The target is a GreA/GreB family elongation factor from Ramlibacter.

Target sequence: MQSFVPRPPGRIVTQTDYVHLTRLLREGGPELPGASEVELALREGVLLASSSVAPGVVTMGAQVFLVGDADEPPTQVTLVYPQDADSASGRISVLSPLGAGLFGLSVGETASWRAFGRVHSARIVSVLAKHANARGVAP

Starting binder sequence: SVEEAYEELLELIKGSPAMLAFFKEKFEVAKRMIRRGYLDDEGLKSFPRGVAKRFPGQRRLAKRAERKLLRVLRLVAREAEREARREGAQ

The predicted pose of the binder on its target:
Amino acid sequence: MQSFVPRPPGRIVTQTDYVHLTRLLREGGPELPGASEVELALREGVLLASSSVAPGVVTMGAQVFLVGDADEPPTQVTLVYPQDADSASGRISVLSPLGAGLFGLSVGETASWRAFGRVHSARIVSVLAKHANARGVAP
Amino acid sequence: SVEEAYEELLELIKGSPAMLAFFKEKFEVAKRMIRRGYLDDEGLKSFPRGVAKRFPGQRRLAKRAERKLLRVLRLVAREAEREARREGAQ
């Protein structure tokens, strides 16, 4: 049995993230490098209630652990809105190339993005949601 | 060159061992992030932000050091771009 059916670059989007990111893009996001990719994810992604999203999906606020090379330790980044970005602490904007490349992907998938003339890729090895709701319980 | 710009940064802050250690660590972290593609041009601009508040008695010096660090990192990014071009020229 062949298992080579391509996994389309589909994104999983929570209803909460859909609402907030749609608002962000309307308010001034189109000039940012990742805006087109996020807009595409919102338009063509699978929209689910937050309670229906698997824990390994990269959602807003998630801590994402990445490996570029098999011999390297994972690097942690946190996916945030642009106003909360702090690259020195690994808080990356969803509208950055890396952030947009990660949004809506799942553990086991490989993100791709362009920075400084090069296409980079990294495998998502784990995802920790910041919290599942206001009460802080992950689904 | 990256080396010349980095030495200028270190020379600026050599009188403050705490700043020296801090900026050396920041530079190494940023280099790794650039190499891995975890920073882009926008991320570079903000990377040194906020460092001056860590050194409140030396705020003017810390802000000068921030600007020099940004210059060094831009040179590192240019070097990374040149390397990418050479790899693609096969």

All structures and outcomes here are computed predictions, not laboratory measurements.

## Design 1: D41E

Q: Binder D41, in helix 3, grazes target F116. Which way does predicted affinity move with D41E?

A: It stays about level. E41 also just grazes F116, so the longer acid apparently adds little. The starting binder remains the parent, the design on which the next substitutions are made.

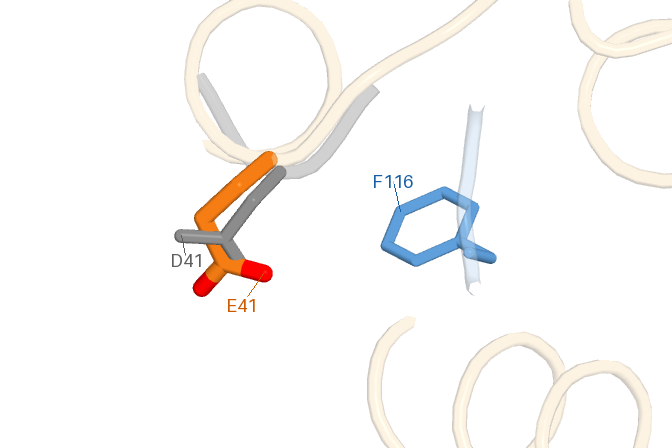
D41E beside target F116, with the old side chain gray, the new one orange and the target blue. Throughout, dashed lines are the polar contacts of just the one model drawn; a bond that most other predictions lack is treated as absent in the text.

## Design 2: L44F

Q: Binder L44, in helix 3, packs against target F116. How does L44F fare against the parent?

A: Far worse, by prediction. F44 still meets F116, but a bulky, rigid ring probably fits this space less well than leucine. The parent stays.

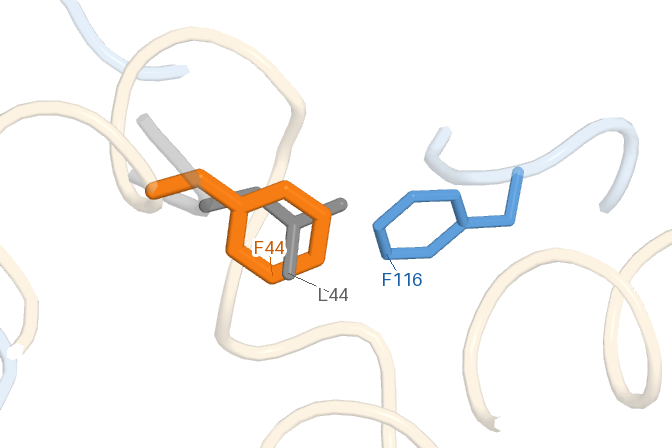
L44F beside target F116.

## Design 3: G43Q

Q: Binder G43, in helix 3, hydrogen-bonds through its backbone to target S87. Does G43Q make a better binder?

A: No, a worse one in the prediction, and it is dropped. The hydrogen bond disappears, and Q43 only brushes target S87, I92, S93 and S96. Having no side chain probably lets glycine bring the helix close enough to bond.

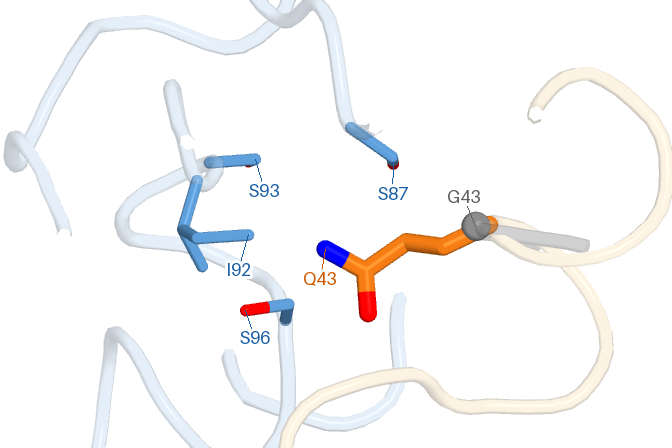
G43Q with target S87, I92, S93 and S96.

## Design 4: A18K

Q: Binder A18, in helix 2, has no stable contact with the target. What is the call on A18K: keep, cut or indifferent?

A: Indifferent; predicted binding is flat, so the parent stays. K18 makes no lasting contact either, although binder A84 now rests on target G117.

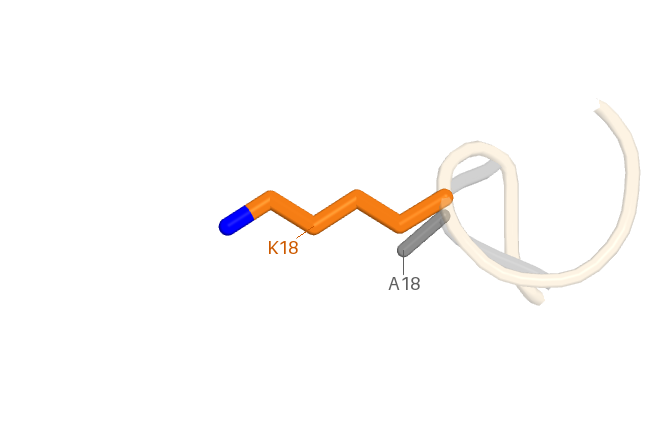
A18K, with no target residue near enough to draw.

## Design 5: D41E, A80V, G88A

Q: Binder D41 grazes target F116. In helix 4, binder A80 grazes target F116 and R118, while binder G88 has no stable contact. Is binding preserved with D41E, A80V and G88A?

A: It is predicted to be preserved and improved, making this the new parent. The substituted positions touch much what they did before, but binder S46 gains a hydrogen bond to target S87, and binder E83 a salt bridge to target R118. D41E did little alone. Valine's extra bulk or alanine's preference for helices may help, though their effects cannot be separated.

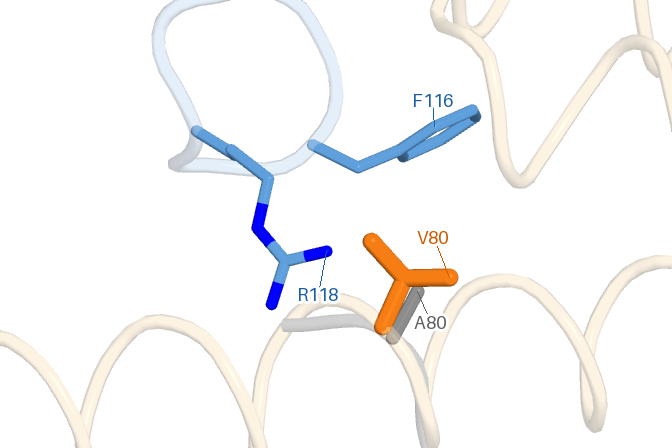
A80V with target F116 and R118.

## Design 6: R36Y, Y38W, A84E

Q: Binder R36, in helix 2, forms a salt bridge with target E72 and a backbone hydrogen bond to H120. Binder loop residue Y38 packs on target L66, T75, L98 and W113, and binder A84 lies against target R118. Do R36Y, Y38W and A84E strengthen binding?

A: No, predicted binding gets much weaker, and the set is discarded. Y36 keeps the H120 bond, packs on target E72 and P73 and bonds to the D71 backbone, but cannot form a salt bridge. W38 additionally reaches target A122. E84 pairs with R118 while binder E87 loses that pairing. Crowding by the larger ring or competition between the acids could contribute.

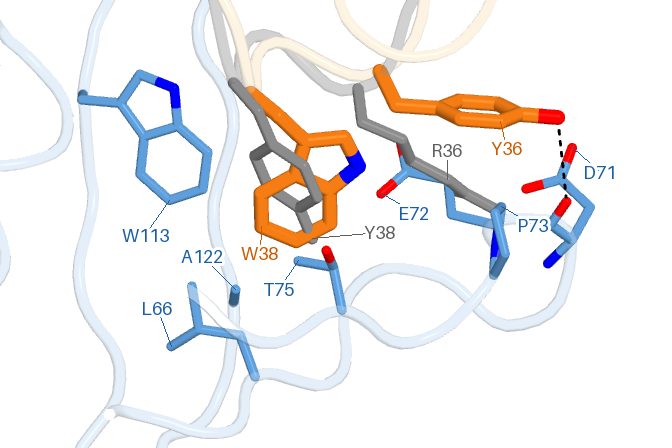
Y38W and R36Y with target L66, D71, E72, P73, T75, W113 and A122.

## Design 7: K26R, L44A, F47L

Q: Binder K26, in helix 2, grazes target A88. In helix 3, binder L44 packs on target F116, and binder F47 on target S87 and A88. Where does predicted affinity go with K26R, L44A and F47L?

A: Sharply downward, so the parent stays. R26 packs on target A88 and L47 keeps the old partners, but A44 loses F116, even as binder E41 settles against it. Together with L44F, this suggests that position 44 needs a medium-sized hydrophobic side chain, although L44A is not tested alone.

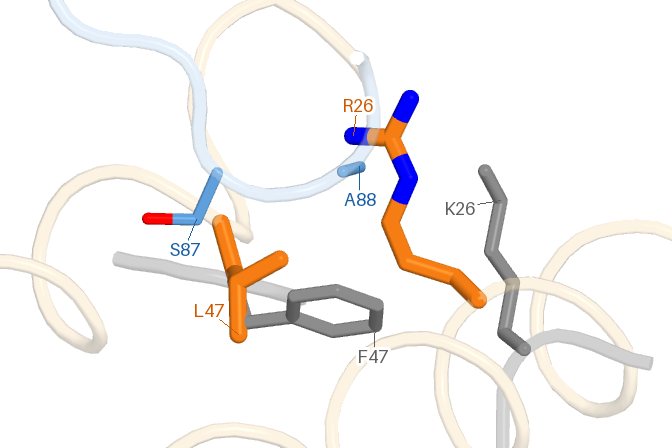
F47L and K26R with target S87 and A88.

## Design 8: P48A

Q: Binder P48, within helix 3, makes no lasting target contact. How does P48A compare with the parent?

A: It is predicted to fare far better and becomes the parent. A48 makes no contact itself, yet binder K26 and S46 gain hydrogen bonds to the backbone of target A88 and S87, respectively. Binder K53 forms a salt bridge with target D86, while binder E83 loses its bridge to R118. Proline lacks the amide hydrogen that a regular helix needs, so replacing it probably lets helix 3 sit better against this target loop.

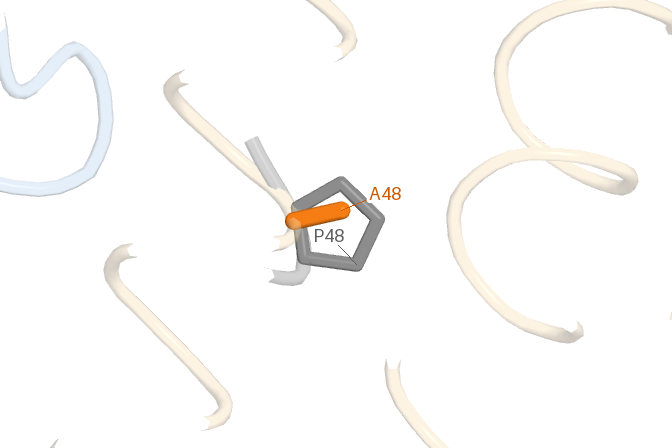
P48A, with no target residue close enough to show.

## Design 9: R86A

Q: Binder R86, in helix 4, does not stably touch the target. Does R86A make a better binder?

A: No, it is predicted to be about the same, and is not kept. Alanine makes no contact either, so the charge here seems dispensable.

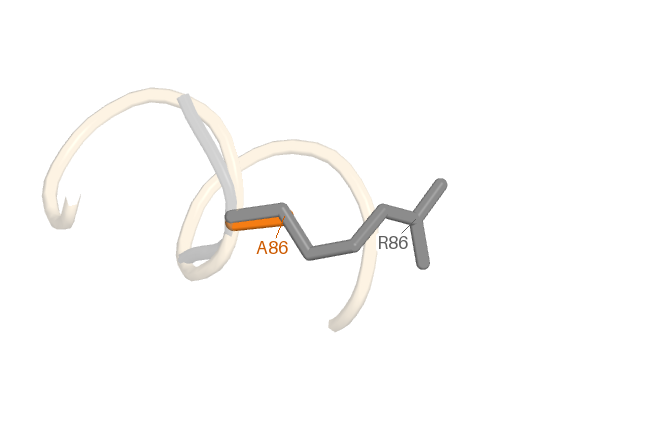
R86A, with no target residue in drawing range.

## Design 10: S16A, K26M, L69F

Q: Binder K26 hydrogen-bonds to the backbone of target A88. Binder S16, in a loop, and L69, in helix 4, have no stable target contacts. Keep, cut or indifferent for S16A, K26M and L69F?

A: Indifferent; computed binding hardly moves, and the parent stays. A16 and F69 remain out of contact. M26 packs on target A88, perhaps making up for the lost hydrogen bond with nonpolar contact.

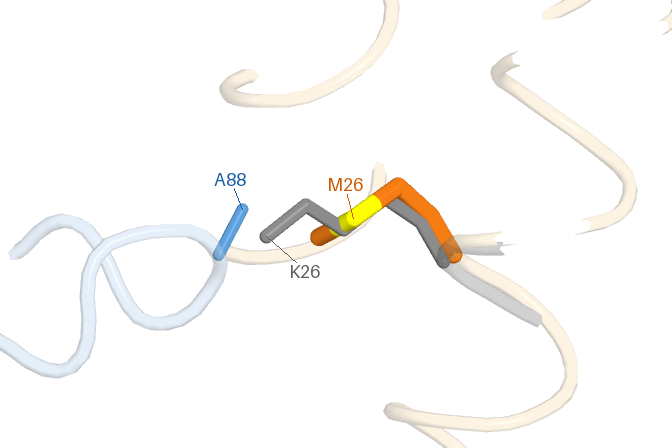
K26M beside target A88.

## Design 11: F22E, K26M, Y38I

Q: Binder F22, in helix 2, has no lasting target contact, K26 bonds to target A88, and Y38 lies on target L66, T75, L98 and W113. Is binding preserved with F22E, K26M and Y38I?

A: Yes, and improved in the prediction, so all three are carried forward. E22 makes no contact and M26 packs on target A88. I38 keeps target T75 and L98 and trades L66 and W113 for I92. Binder R54 gains a bond to the target A88 backbone, while the salt bridges from binder R36 and K53 disappear. Compact, branched isoleucine may suit this largely hydrophobic patch, but no design isolates it.

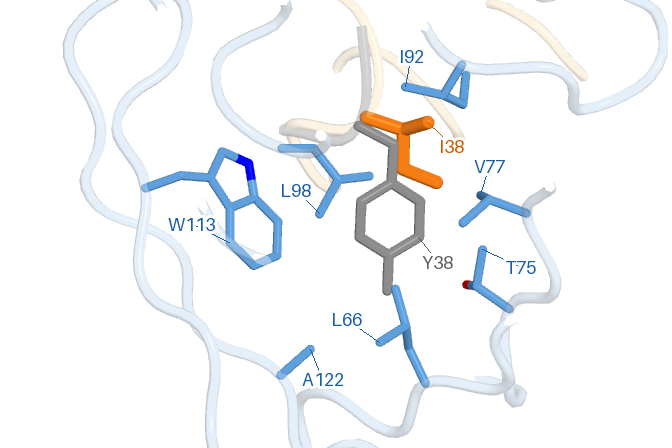
Y38I with target L66, T75, V77, I92, L98, W113 and A122.

## Design 12: D40M

Q: Binder D40, in the loop before helix 3, rests on target P97. Does D40M strengthen binding?

A: No, it is predicted to weaken it greatly, and is dropped. M40 touches target P97 and A115, binder E42 meets target S96, and binder R36 regains its salt bridge. However, binder I38 loses target I92 and binder L44 loses target F116. Aspartate often caps the start of a helix, so methionine may unsettle this turn and shift its neighbours.

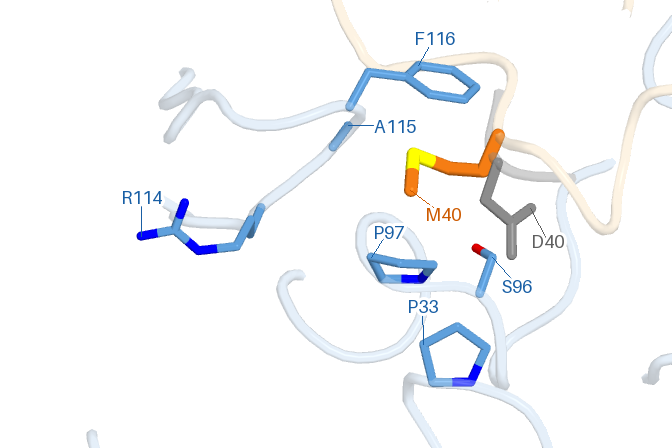
D40M with target P33, S96, P97, R114, A115 and F116.

## Design 13: L39E, R54N, A84G

Q: Binder loop residue L39 brushes target S87, A115 and F116. Binder R54, in helix 3, bonds to the target A88 backbone, and binder A84 packs on target G117 and R118. Which way do L39E, R54N and A84G move predicted affinity?

A: Far downward, leaving the parent in place. E39 hydrogen-bonds to target S87 and binder K53 regains target D86, but N54 loses contact and G84 only grazes R118. Binder I38 also loses target I92, and binder S46 its bond to D86. A partly buried charge, a shorter side chain and a helix-loosening glycine are all plausible costs.

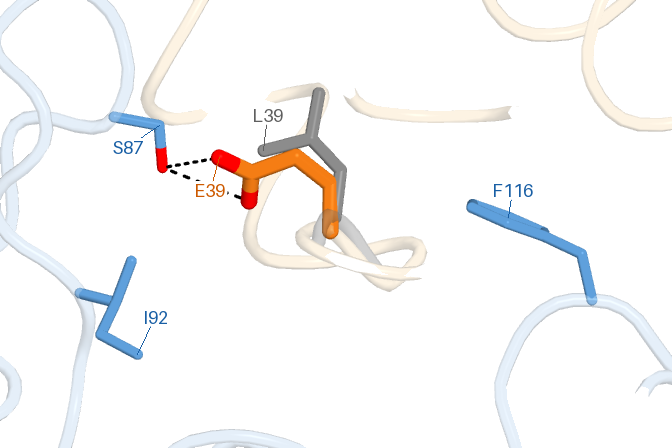
L39E with target S87, I92 and F116.

## Design 14: I38Y, G50S, R54K

Q: Binder I38 packs on target T75, I92 and L98. In helix 3, binder G50 grazes target D86 and A88, and R54 bonds to the latter's backbone. How do I38Y, G50S and R54K fare together?

A: Worse, as modelled, so they are not kept. Y38 exchanges target I92 for W113, S50 hydrogen-bonds to target D86, and binder R36 recovers its salt bridge. K54 loses contact, as N54 did, hinting that arginine's reach matters. The other two substitutions could also be responsible.

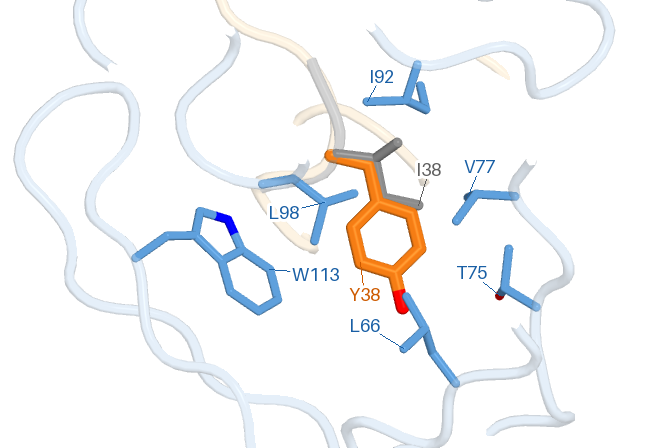
I38Y with target L66, T75, V77, I92, L98 and W113.

## Design 15: M26S, I38S, L39A

Q: Binder M26 packs on target A88, I38 covers target T75, I92 and L98, and L39 brushes target S87, A115 and F116. Do M26S, I38S and L39A make a better binder?

A: No, a far worse one by prediction, and the parent stays. S26 loses contact, while S38 and A39 only skim the target. Binder R54 loses its hydrogen bond, though binder M33 meets target S87 and binder R36 regains its salt bridge. Shrinking these hydrophobic side chains together probably leaves the interface underfilled.

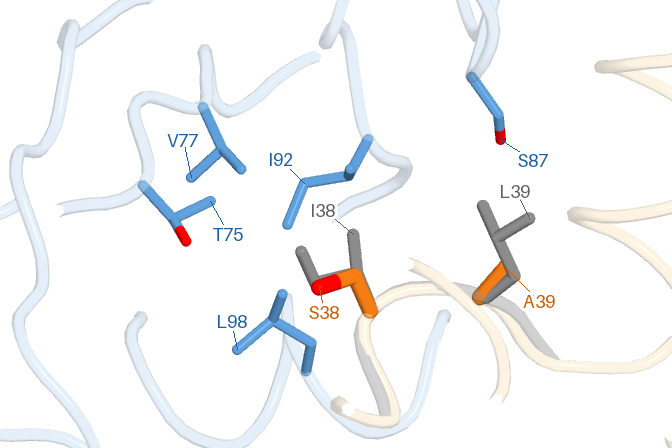
I38S and L39A with target T75, V77, S87, I92 and L98.

## Design 16: R36T, G37D, A77W

Q: Binder R36 packs on target P73 and hydrogen-bonds to T75 and H120. The backbone of binder loop residue G37 bonds to target W113, and binder A77, in helix 4, packs on target F116. What is the call on R36T, G37D and A77W?

A: Cut; predicted binding worsens greatly. The binder can no longer be placed on the target with confidence, so its contacts cannot explain the result. The turn may need glycine, or tryptophan may be too large beside F116.

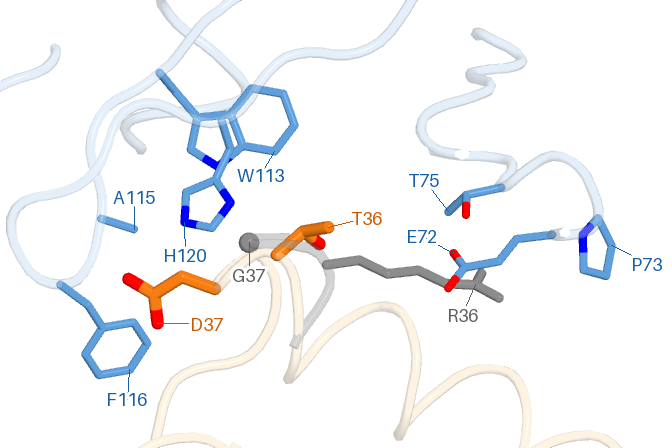
G37D and R36T with target E72, P73, T75, W113, A115, F116 and H120.

## Design 17: I34S

Q: Binder I34, in helix 2, packs on target F116. Is binding preserved with I34S?

A: Yes, it is essentially preserved in the prediction, and the parent stays. S34 only grazes F116, and binder S46 loses backbone partners at target A85 and D86. The contacts do not explain why this costs so little.

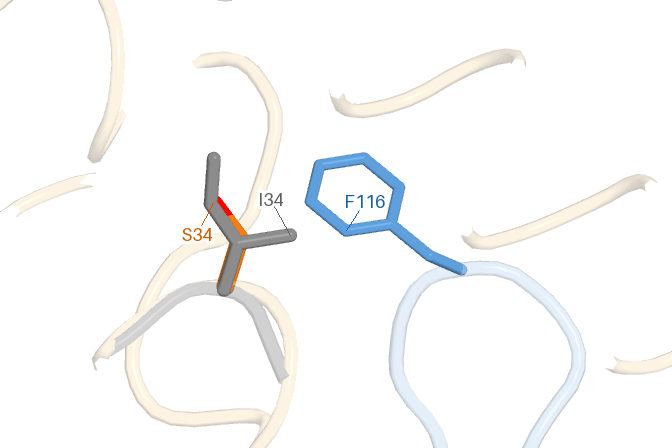
I34S beside target F116.

## The resulting binder

The best overall is design 11, predicted to bind far better than the start, with a confidently modelled interface. It carries F22E, K26M, Y38I, D41E, P48A, A80V and G88A.

Final binder sequence: SVEEAYEELLELIKGSPAMLAEFKEMFEVAKRMIRRGILDEEGLKSFARGVAKRFPGQRRLAKRAERKLLRVLRLVAREVEREARREAAQ

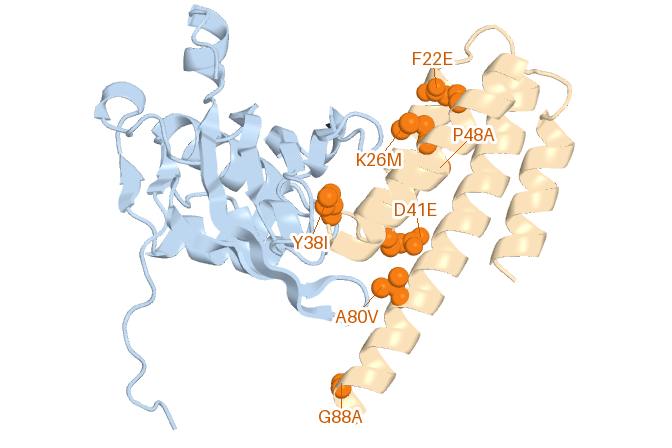
The final complex, with the target pale blue, the binder pale orange and the side chains that differ from the start as orange spheres.

## What this target wants

The predictions favor hydrophobic packing around target F116, which binder I34, L44, A77 and E81 surround. Leucine is preferred at 44, whereas 34 tolerates serine.

Along target A85 to A88, they favor a helix 3 with alanine rather than proline at 48 and glycine at 43. Binder S46 and R54 supply hydrogen bonds here, and F47 and M26 supply packing.

In the binder's loop, the predictions favor aspartate at 40, against target P97. Less certainly, since the substitutions come in groups, they favor isoleucine at 38 against target T75, I92 and L98, leucine at 39, and keeping R36 and G37, whose backbones bond to target H120 and W113. Near target R118, the best design has a small A84 and an acidic E87.

The predictions argue against adding bulk at binder positions 40, 43 and 44, or shrinking several hydrophobic contacts at once. New contacts alone are a poor guide, since several designs gain hydrogen bonds or salt bridges and are still predicted to bind worse.